# Designing a minibinder for a Comamonas DUF3168 protein

This site on a DUF3168 domain-containing protein from Comamonas mixes two kinds of chemistry. Its strands and loops display tryptophan, leucine and proline next to charged side chains and exposed backbone. A binder has to cover the nonpolar patches while leaving the polar groups either a partner or access to water.

Target sequence: MEAILESTLKAICSRTFVTVAPSGTQTPFVVWQQTGGRDVSSWDNLPTKRHARVQISVWASTAMQAANIRAQIESTLRPQRSILCRPSAAHHMTYEPDTKLHGVQQVWEIWS

Starting binder, a helical protein of 92 residues: SVQERLRRLLFAGLEFIHDFLMERMPDKYDEALDALEEFLKDTAQRALRNGFDVREAIRRAARRYRRDLKRELGGFYDEFMRGFRRALERAN

Predicted structure:
């Protein structure tokens, strides 16, 4: 799951990081973090799925750029066949005045 | 293949469960998801053993999980079961 998610996000935005981006990272960049989930126990004869709850955050110099990257992420994750990805909430726009960065954050449920 | 058919059933069920909880019972999503996932897994196992008779698999699994399903779904039980059956039959 993590490898597929990481590679998918990097294809959309090369500056993709787990949990935290390095200080001074140029925009745009993407940060993802698992915020929950469970190992859905496997039965030996089932293609059993692991469940992860993942927050995906896009940071950009404009709100429009952040929103466009989030839209690209959604359009790429939803049709995935090797994992099932569904957003569990509407995305949230935010602004960090100290860094002047625009953020878009969304929580996803991912089964693999 | 059998594995691809099982994968289709599991993902269809998970997609339906996710969408149903988000639409009807978002405040119970985390609590209900565990029970509904176990119900789906039992259903898929039964379908595998009975030649993918999904309707019968659902019936048997629902009997086993009746208490849990009624507790988590409450008044949404009948709506959930109709939609769940439809989703799995479509994917079958």
């Amino acid at each position: 799951m993590e490898a597929i998610l990481e590679s998918t996000l990097k294809a959309i935005c090369s500056r993709t990081f787990v949990t935290v981006a390095p200080s001074g990272t140029q925009t745009p960049f993407v940060v993802w973090q698992q915020t929950g989930g469970r190992d859905v126990s496997s039965w030996d004869n089932l293609p059993t799925k692991r469940h992860a709850r993942v927050q995906i955050s896009v940071w950009a110099s404009t709100a429009m750029q952040a929103a466009n990257i989030r839209a690209q992420i959604e359009s790429t994750l939803r049709p995935q066949r090797s994992i099932l990805c569904r957003p569990s909430a509407a995305h949230h726009m935010t602004y960090e005045p100290d860094t002047k960065l625009h953020g878009v954050q969304q929580v996803w449920e991912i089964w693999s | 293949s059998v594995q691809e058919r099982l994968r289709r059933l599991l993902f269809a069920g998970l997609e339906f469960i996710h969408d149903f909880l988000m639409e009807r019972m978002p405040d119970k999503y985390d609590e209900a998801l565990d029970a509904l996932e176990e119900f789906l897994k039992d259903t898929a196992q039964r379908a595998l053993r009975n030649g993918f008779d999904v309707r019968e698999a659902i019936r048997r699994a629902a009997r086993r999980y009746r208490r849990d399903l009624k507790r988590e779904l409450g008044g949404f039980y009948d709506e959930f079961m109709r939609g769940f059956r439809r989703a799995l039959e479509r994917a079958n």

Every structure and every effect on binding described here comes from computation rather than experiment. At the start, binder helix 1 runs from target L46 and P47 past L84, W111 and R86, while helix 2 meets target R38, W43 and R53. Each variant is built on and compared with the template, meaning the best design so far. All mutations are in the binder.

1. Q3E with Y29L is predicted to weaken binding greatly. In the template, Q3 on helix 1 only grazes target N45 and P47, while Y29 on helix 2 rests against target E109. The variant cannot be placed reliably, so its contacts are unknown. Either the added charge or the missing aromatic ring could be responsible, and the starting design remains the template.

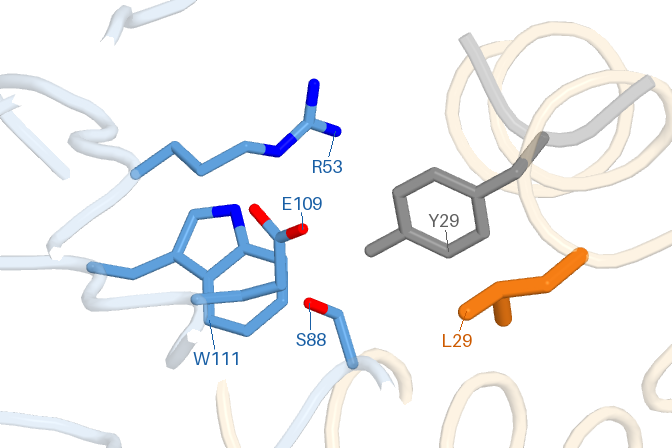
Y29L near target R53, S88, E109 and W111, with the old side chain gray, the new one orange and target residues blue. These views use one predicted model apiece and draw its polar contacts as dashes; the text counts only contacts that most of the models share.

2. Q45K and L48R, both on helix 2, are predicted to strengthen binding. Binder Q45 lay against target W43, whereas the lysine lies against target L46. At position 48, simple contact with target N45 becomes a hydrogen bond to its backbone, and binder R7 gains a bond to the backbone of target P47. Long side chains with hydrogen-bond donors plausibly suit this loop, though the two mutations are not tested separately. Both enter the template.

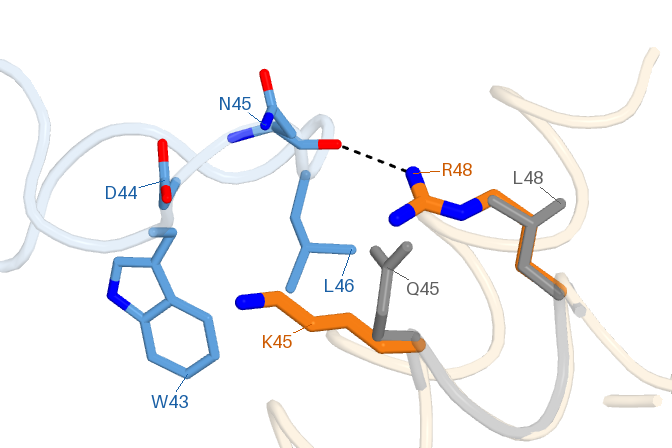
Q45K and L48R beside target W43, D44, N45 and L46.

3. Combining Q3W with H18I gives much weaker predicted binding. Binder Q3 only brushes target P47, but H18, further along helix 1, touches target R86, S88 and E109 and hydrogen-bonds to the P87 backbone. An isoleucine side chain cannot make that bond, and tryptophan adds considerable bulk at position 3. With no dependable model of the complex, neither explanation can be confirmed. The template stands.

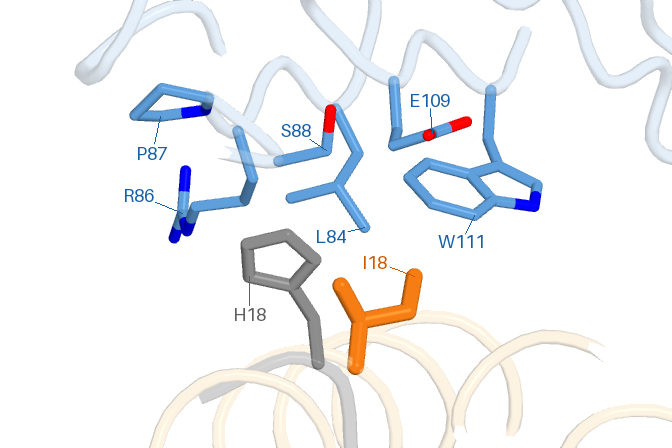
H18I with target L84, R86, P87, S88, E109 and W111.

4. Q3L, F11L and H18F together are predicted to weaken binding sharply, and are dropped. Again no trustworthy binding arrangement emerges. The variant removes the F11 ring on helix 1 from target I83 and L84, along with the polar ring atoms of binder H18. Like variants 1 and 3, it also replaces Q3, so that residue could matter more than its slight contact suggests.

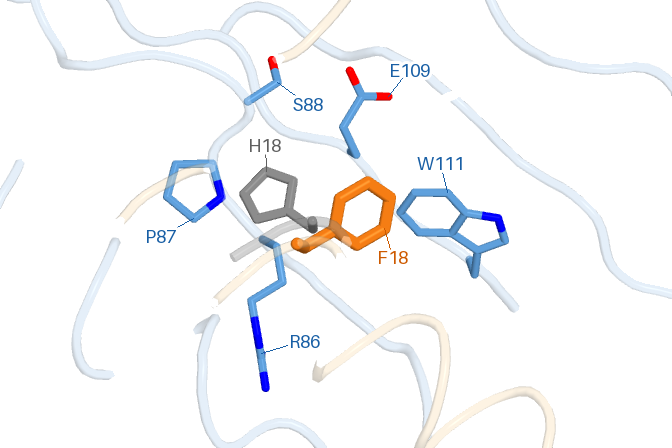
H18F with target R86, P87, S88, E109 and W111.

5. With H18Y and E37L, predicted binding strengthens. The tyrosine keeps contact with target R86 and E109, gives up the P87 backbone bond, and both touches and hydrogen-bonds to target W111. On helix 2, E37 touched target W43 and bonded to W111; the leucine instead nestles against target R38 and W111. The pair may cover this tryptophan better while still supplying a polar partner. Binder Y29 also gains a hydrogen bond to target E109. Both mutations are carried forward.

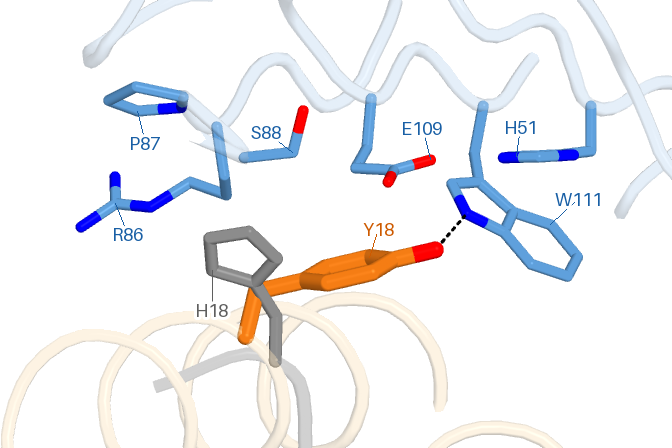
H18Y among target H51, R86, P87, S88, E109 and W111.

6. L6F and E15S leave predicted binding about the same. Near the start of helix 1, phenylalanine covers target L46 and P47 just as leucine did. The serine replaces a salt bridge to target R86 with a hydrogen bond. Each position keeps its partners, which may explain the tolerance, although opposing effects could also cancel. Neither mutation is kept.

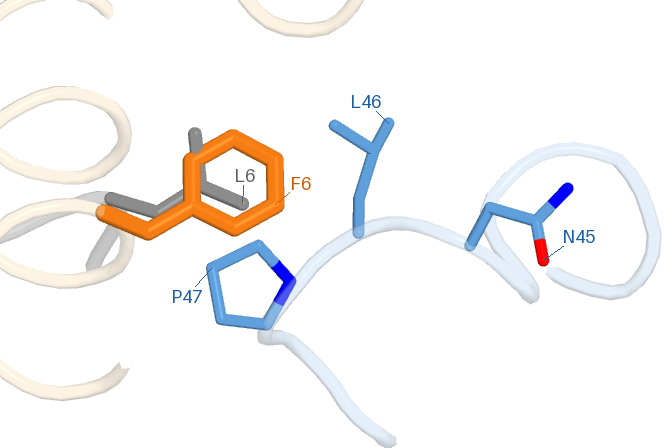
L6F beside target N45, L46 and P47.

7. F11Y paired with D19V is predicted to weaken binding substantially. The tyrosine still meets target I83 and L84, but exchanges packing against target W111 for a hydrogen bond to its backbone. Binder D19, on helix 1, formed a salt bridge with target R86, which valine hardly reaches. Both the lost charge pair and a hydroxyl in nonpolar surroundings are plausible costs. The template is unchanged.

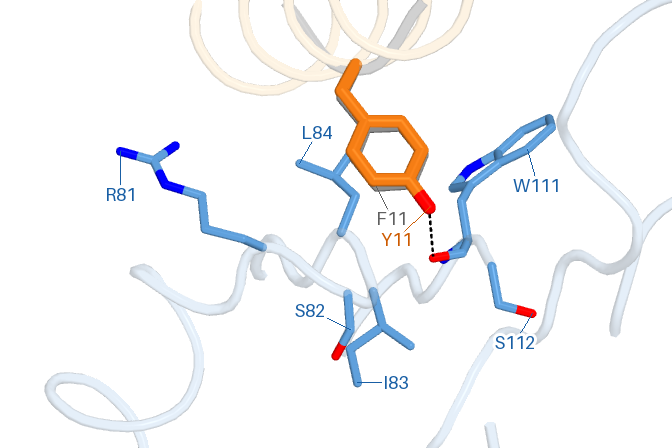
F11Y with target R81, S82, I83, L84, W111 and S112.

8. F11Y returns with L14M, and predicted binding is far weaker. The tyrosine makes the same exchange as before. One helical turn away, methionine retains the leucine's contacts with target L84 and W111 and adds W43, while binder L10 loses target W43 and L46 and Y29 loses its bond to target E109. Suspicion falls on the recurring F11Y, whose new bond may not repay the cost of taking a hydroxyl out of water, but it is never tested alone. The variant is set aside.

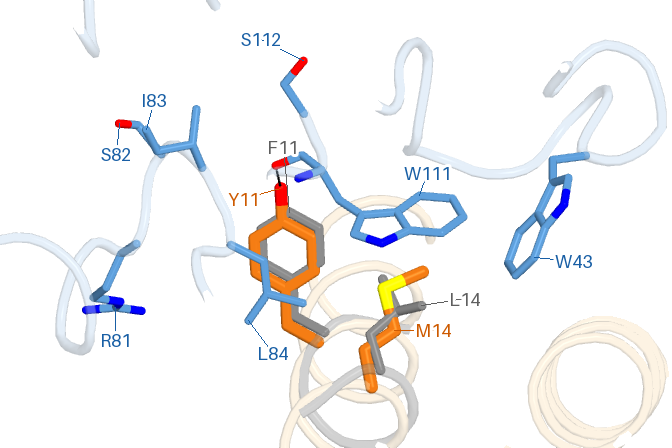
F11Y and L14M with target W43, R81, S82, I83, L84, W111 and S112.

9. L10I, M25R and D30E are predicted to strengthen binding. On helix 1, isoleucine keeps target L46 and P47 but trades W43 for T48, and binder L40 now touches target W43. On helix 2, glutamate preserves the aspartate's salt bridge to target R53. Loop position 25 has no lasting contact before or after. A better fit along the target loop or a more comfortable reach to the arginine might account for the gain. All three mutations join the template.

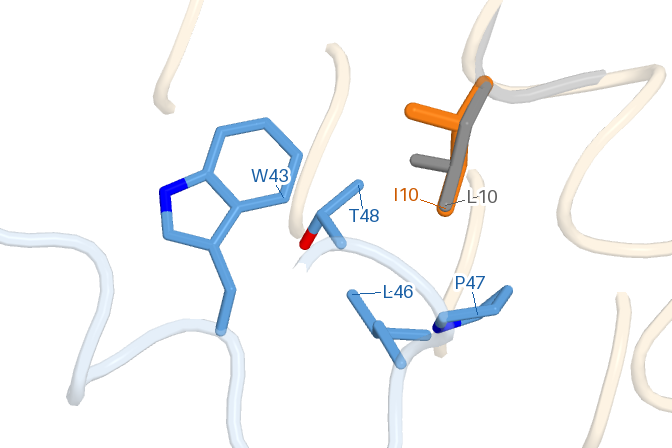
L10I beside target W43, L46, P47 and T48.

10. M22F, A35V and K70E make no appreciable difference to predicted binding. Late in helix 1, M22 touches target S88 and A89, and phenylalanine extends this to P87 and A90. Binder positions 35 on helix 2 and 70 on helix 3 make no persistent contact in either form. Broader coverage of this loop brings no evident benefit, so the template stays.

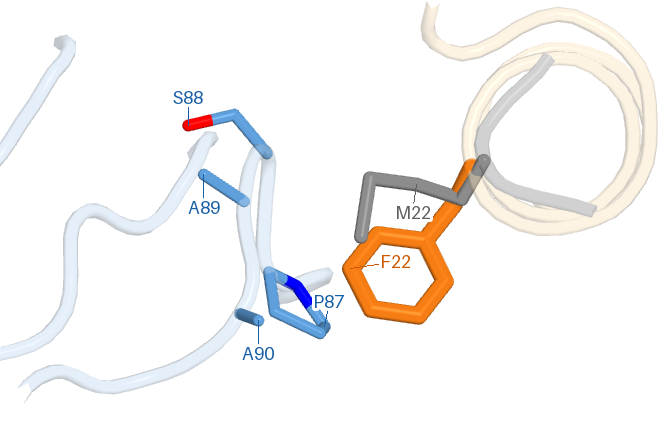
M22F beside target P87, S88, A89 and A90.

11. The combination of F11L, L33A and L37V is predicted to weaken binding severely. Leucine at position 11 retains target L84 but loses I83 and W111. Position 33 on helix 2 is marginal to the interface either way, while valine at 37 keeps target R38 and W111 and adds W43. Shrinking three side chains probably loosens the nonpolar packing, and a new salt bridge from binder E38 to target R38 does not compensate. None of the mutations is retained.

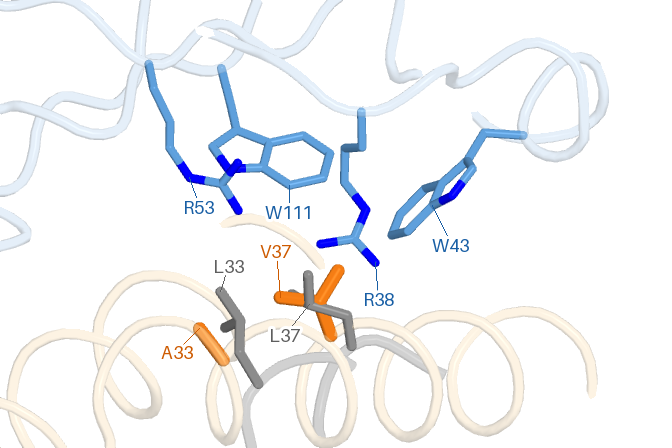
L37V and L33A near target R38, W43, R53 and W111.

12. M22F with A62E leaves predicted binding essentially level. The ring adds target A90 to the methionine's contacts with S88 and A89, while position 62 on helix 3 has no regular target partner as either residue. As in variant 10, extra contact does not translate into a gain, and the template is kept.

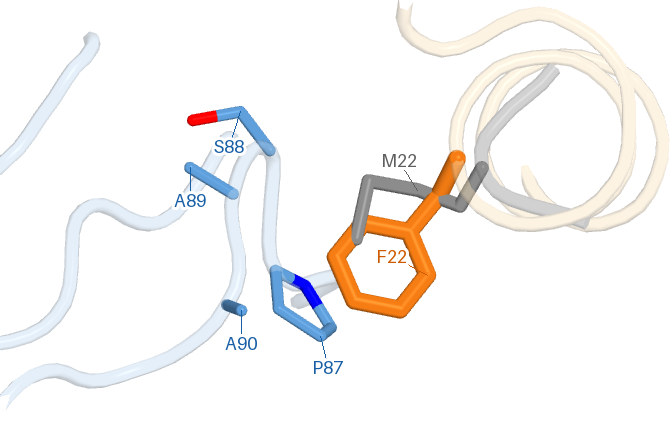
M22F with target residues P87 through A90.

13. For R7M with E30L, the prediction is much weaker binding. R7 on helix 1 hydrogen-bonds to the backbone of target R81 and S82, whereas methionine preserves only its contact with target P47. Leucine at position 30 loses the salt bridge to target R53, and binder M22 and Y29 lose contacts too. Both mutations strip polar groups from matched partners, a likely cause of the decline, although their shares are unknown. Both are discarded.

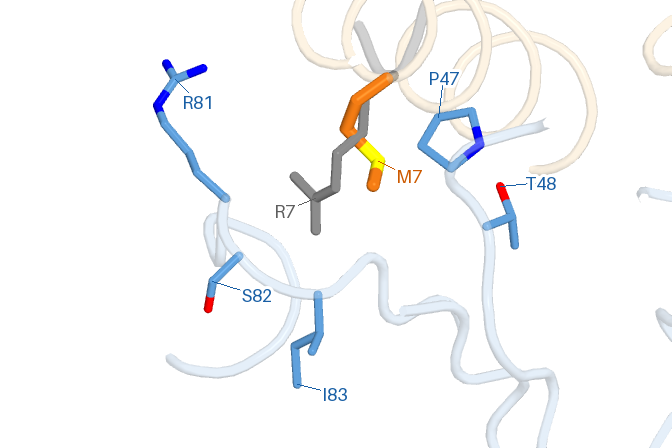
R7M near target P47, T48, R81, S82 and I83.

14. M22F, L36A and R46E are predicted neither to strengthen nor to weaken binding noticeably. Phenylalanine again reaches target A90 as well as S88 and A89. Binder positions 36 and 46, on helix 2, do not consistently engage the target before or after. Three similar results with different accompanying mutations suggest that position 22 accepts either side chain. The template does not change.

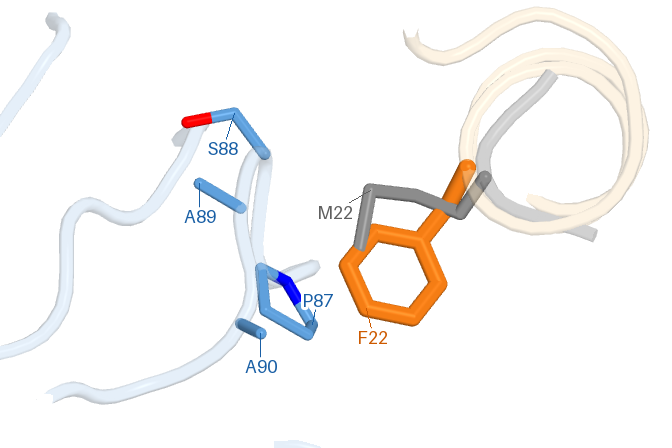
M22F alongside target P87, S88, A89 and A90.

15. Y18H and Y29F hold predicted binding roughly steady. Histidine loses target L84 but keeps R86, E109 and the hydrogen bond to W111. Phenylalanine stays on target S88 and touches E109 instead of bonding to it, so the Y29 hydroxyl appears dispensable here. The tolerance for histidine also cautions against crediting variant 5 to H18Y alone. Binder F11 loses contact with target W111, suggesting that this loss by itself does not explain variants 7, 8 and 11. The template keeps both tyrosines.

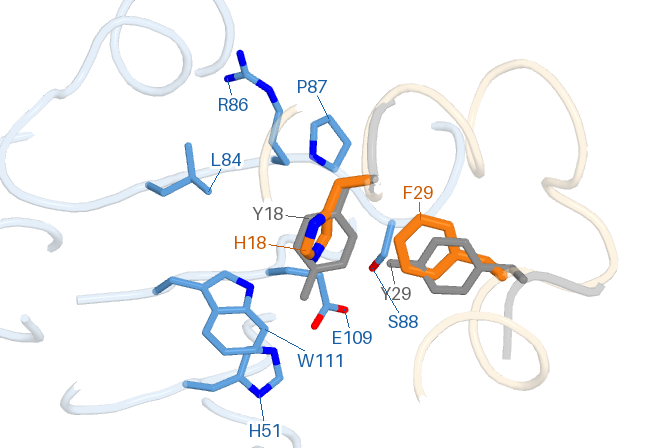
Y18H and Y29F among target H51, L84, R86, P87, S88, E109 and W111.

16. L14V together with Y18K is predicted to weaken binding drastically. In the template, both positions touch target L84 and W111, and Y18 also meets target R86 and E109. Neither replacement holds a stable contact, and the binder sits differently on the target. A shorter side chain at 14 and a positive charge near target R86 may together undo the central packing. The variant is not adopted.

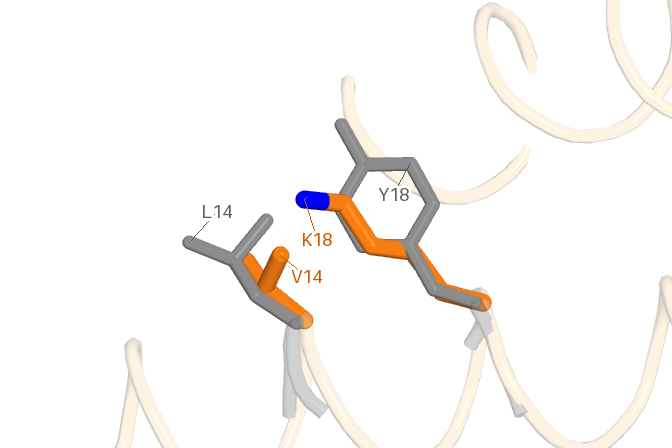
Y18K and L14V, with the old binder laid onto the new pose and no target residue close enough to be drawn.

The best design overall is variant 9, which is predicted to bind far more strongly than the start. It carries L10I, H18Y, M25R, D30E, E37L, Q45K and L48R, and its interface is modelled with confidence.

Final sequence: SVQERLRRLIFAGLEFIYDFLMERRPDKYEEALDALLEFLKDTAKRARRNGFDVREAIRRAARRYRRDLKRELGGFYDEFMRGFRRALERAN

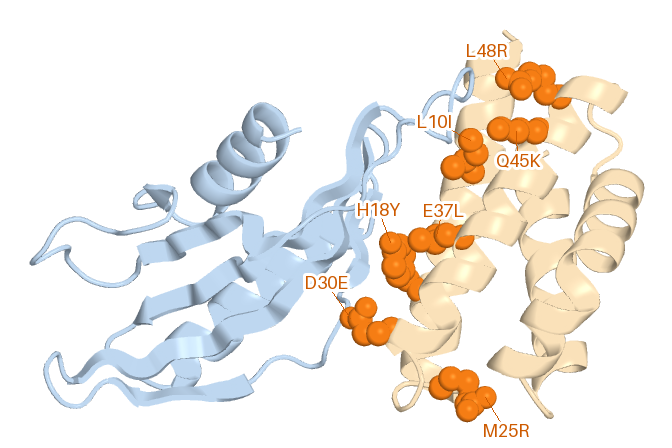
The final complex, with the target pale blue, the binder pale orange and side chains that differ from the start as orange spheres.

The predictions favor a nonpolar center over target I83, L84 and W111, supplied by binder F11, L14 and L37, with a ring that can hydrogen-bond, tyrosine or histidine, at position 18. Nonpolar side chains at binder positions 6 and 10 cover target L46 and P47. Around this center, the favored design uses R7, K45 and R48 to donate hydrogen bonds to the target's loop backbone. Its acidic residues meet arginines: E15 and D19 pair with target R86, E30 with target R53, and D34 with target R38.

Phenylalanine appears tolerated at binder positions 6, 22 and 29, as does serine at 15, without a predicted gain. Because the mutations come in groups, the warnings are inferences: avoid shrinking the central side chains, adding a hydroxyl at 11, giving up the polar ring at 18, or making positions 7, 19 and 30 nonpolar. Keeping Q3 is also prudent, since no variant that replaces it yields a reliable predicted complex.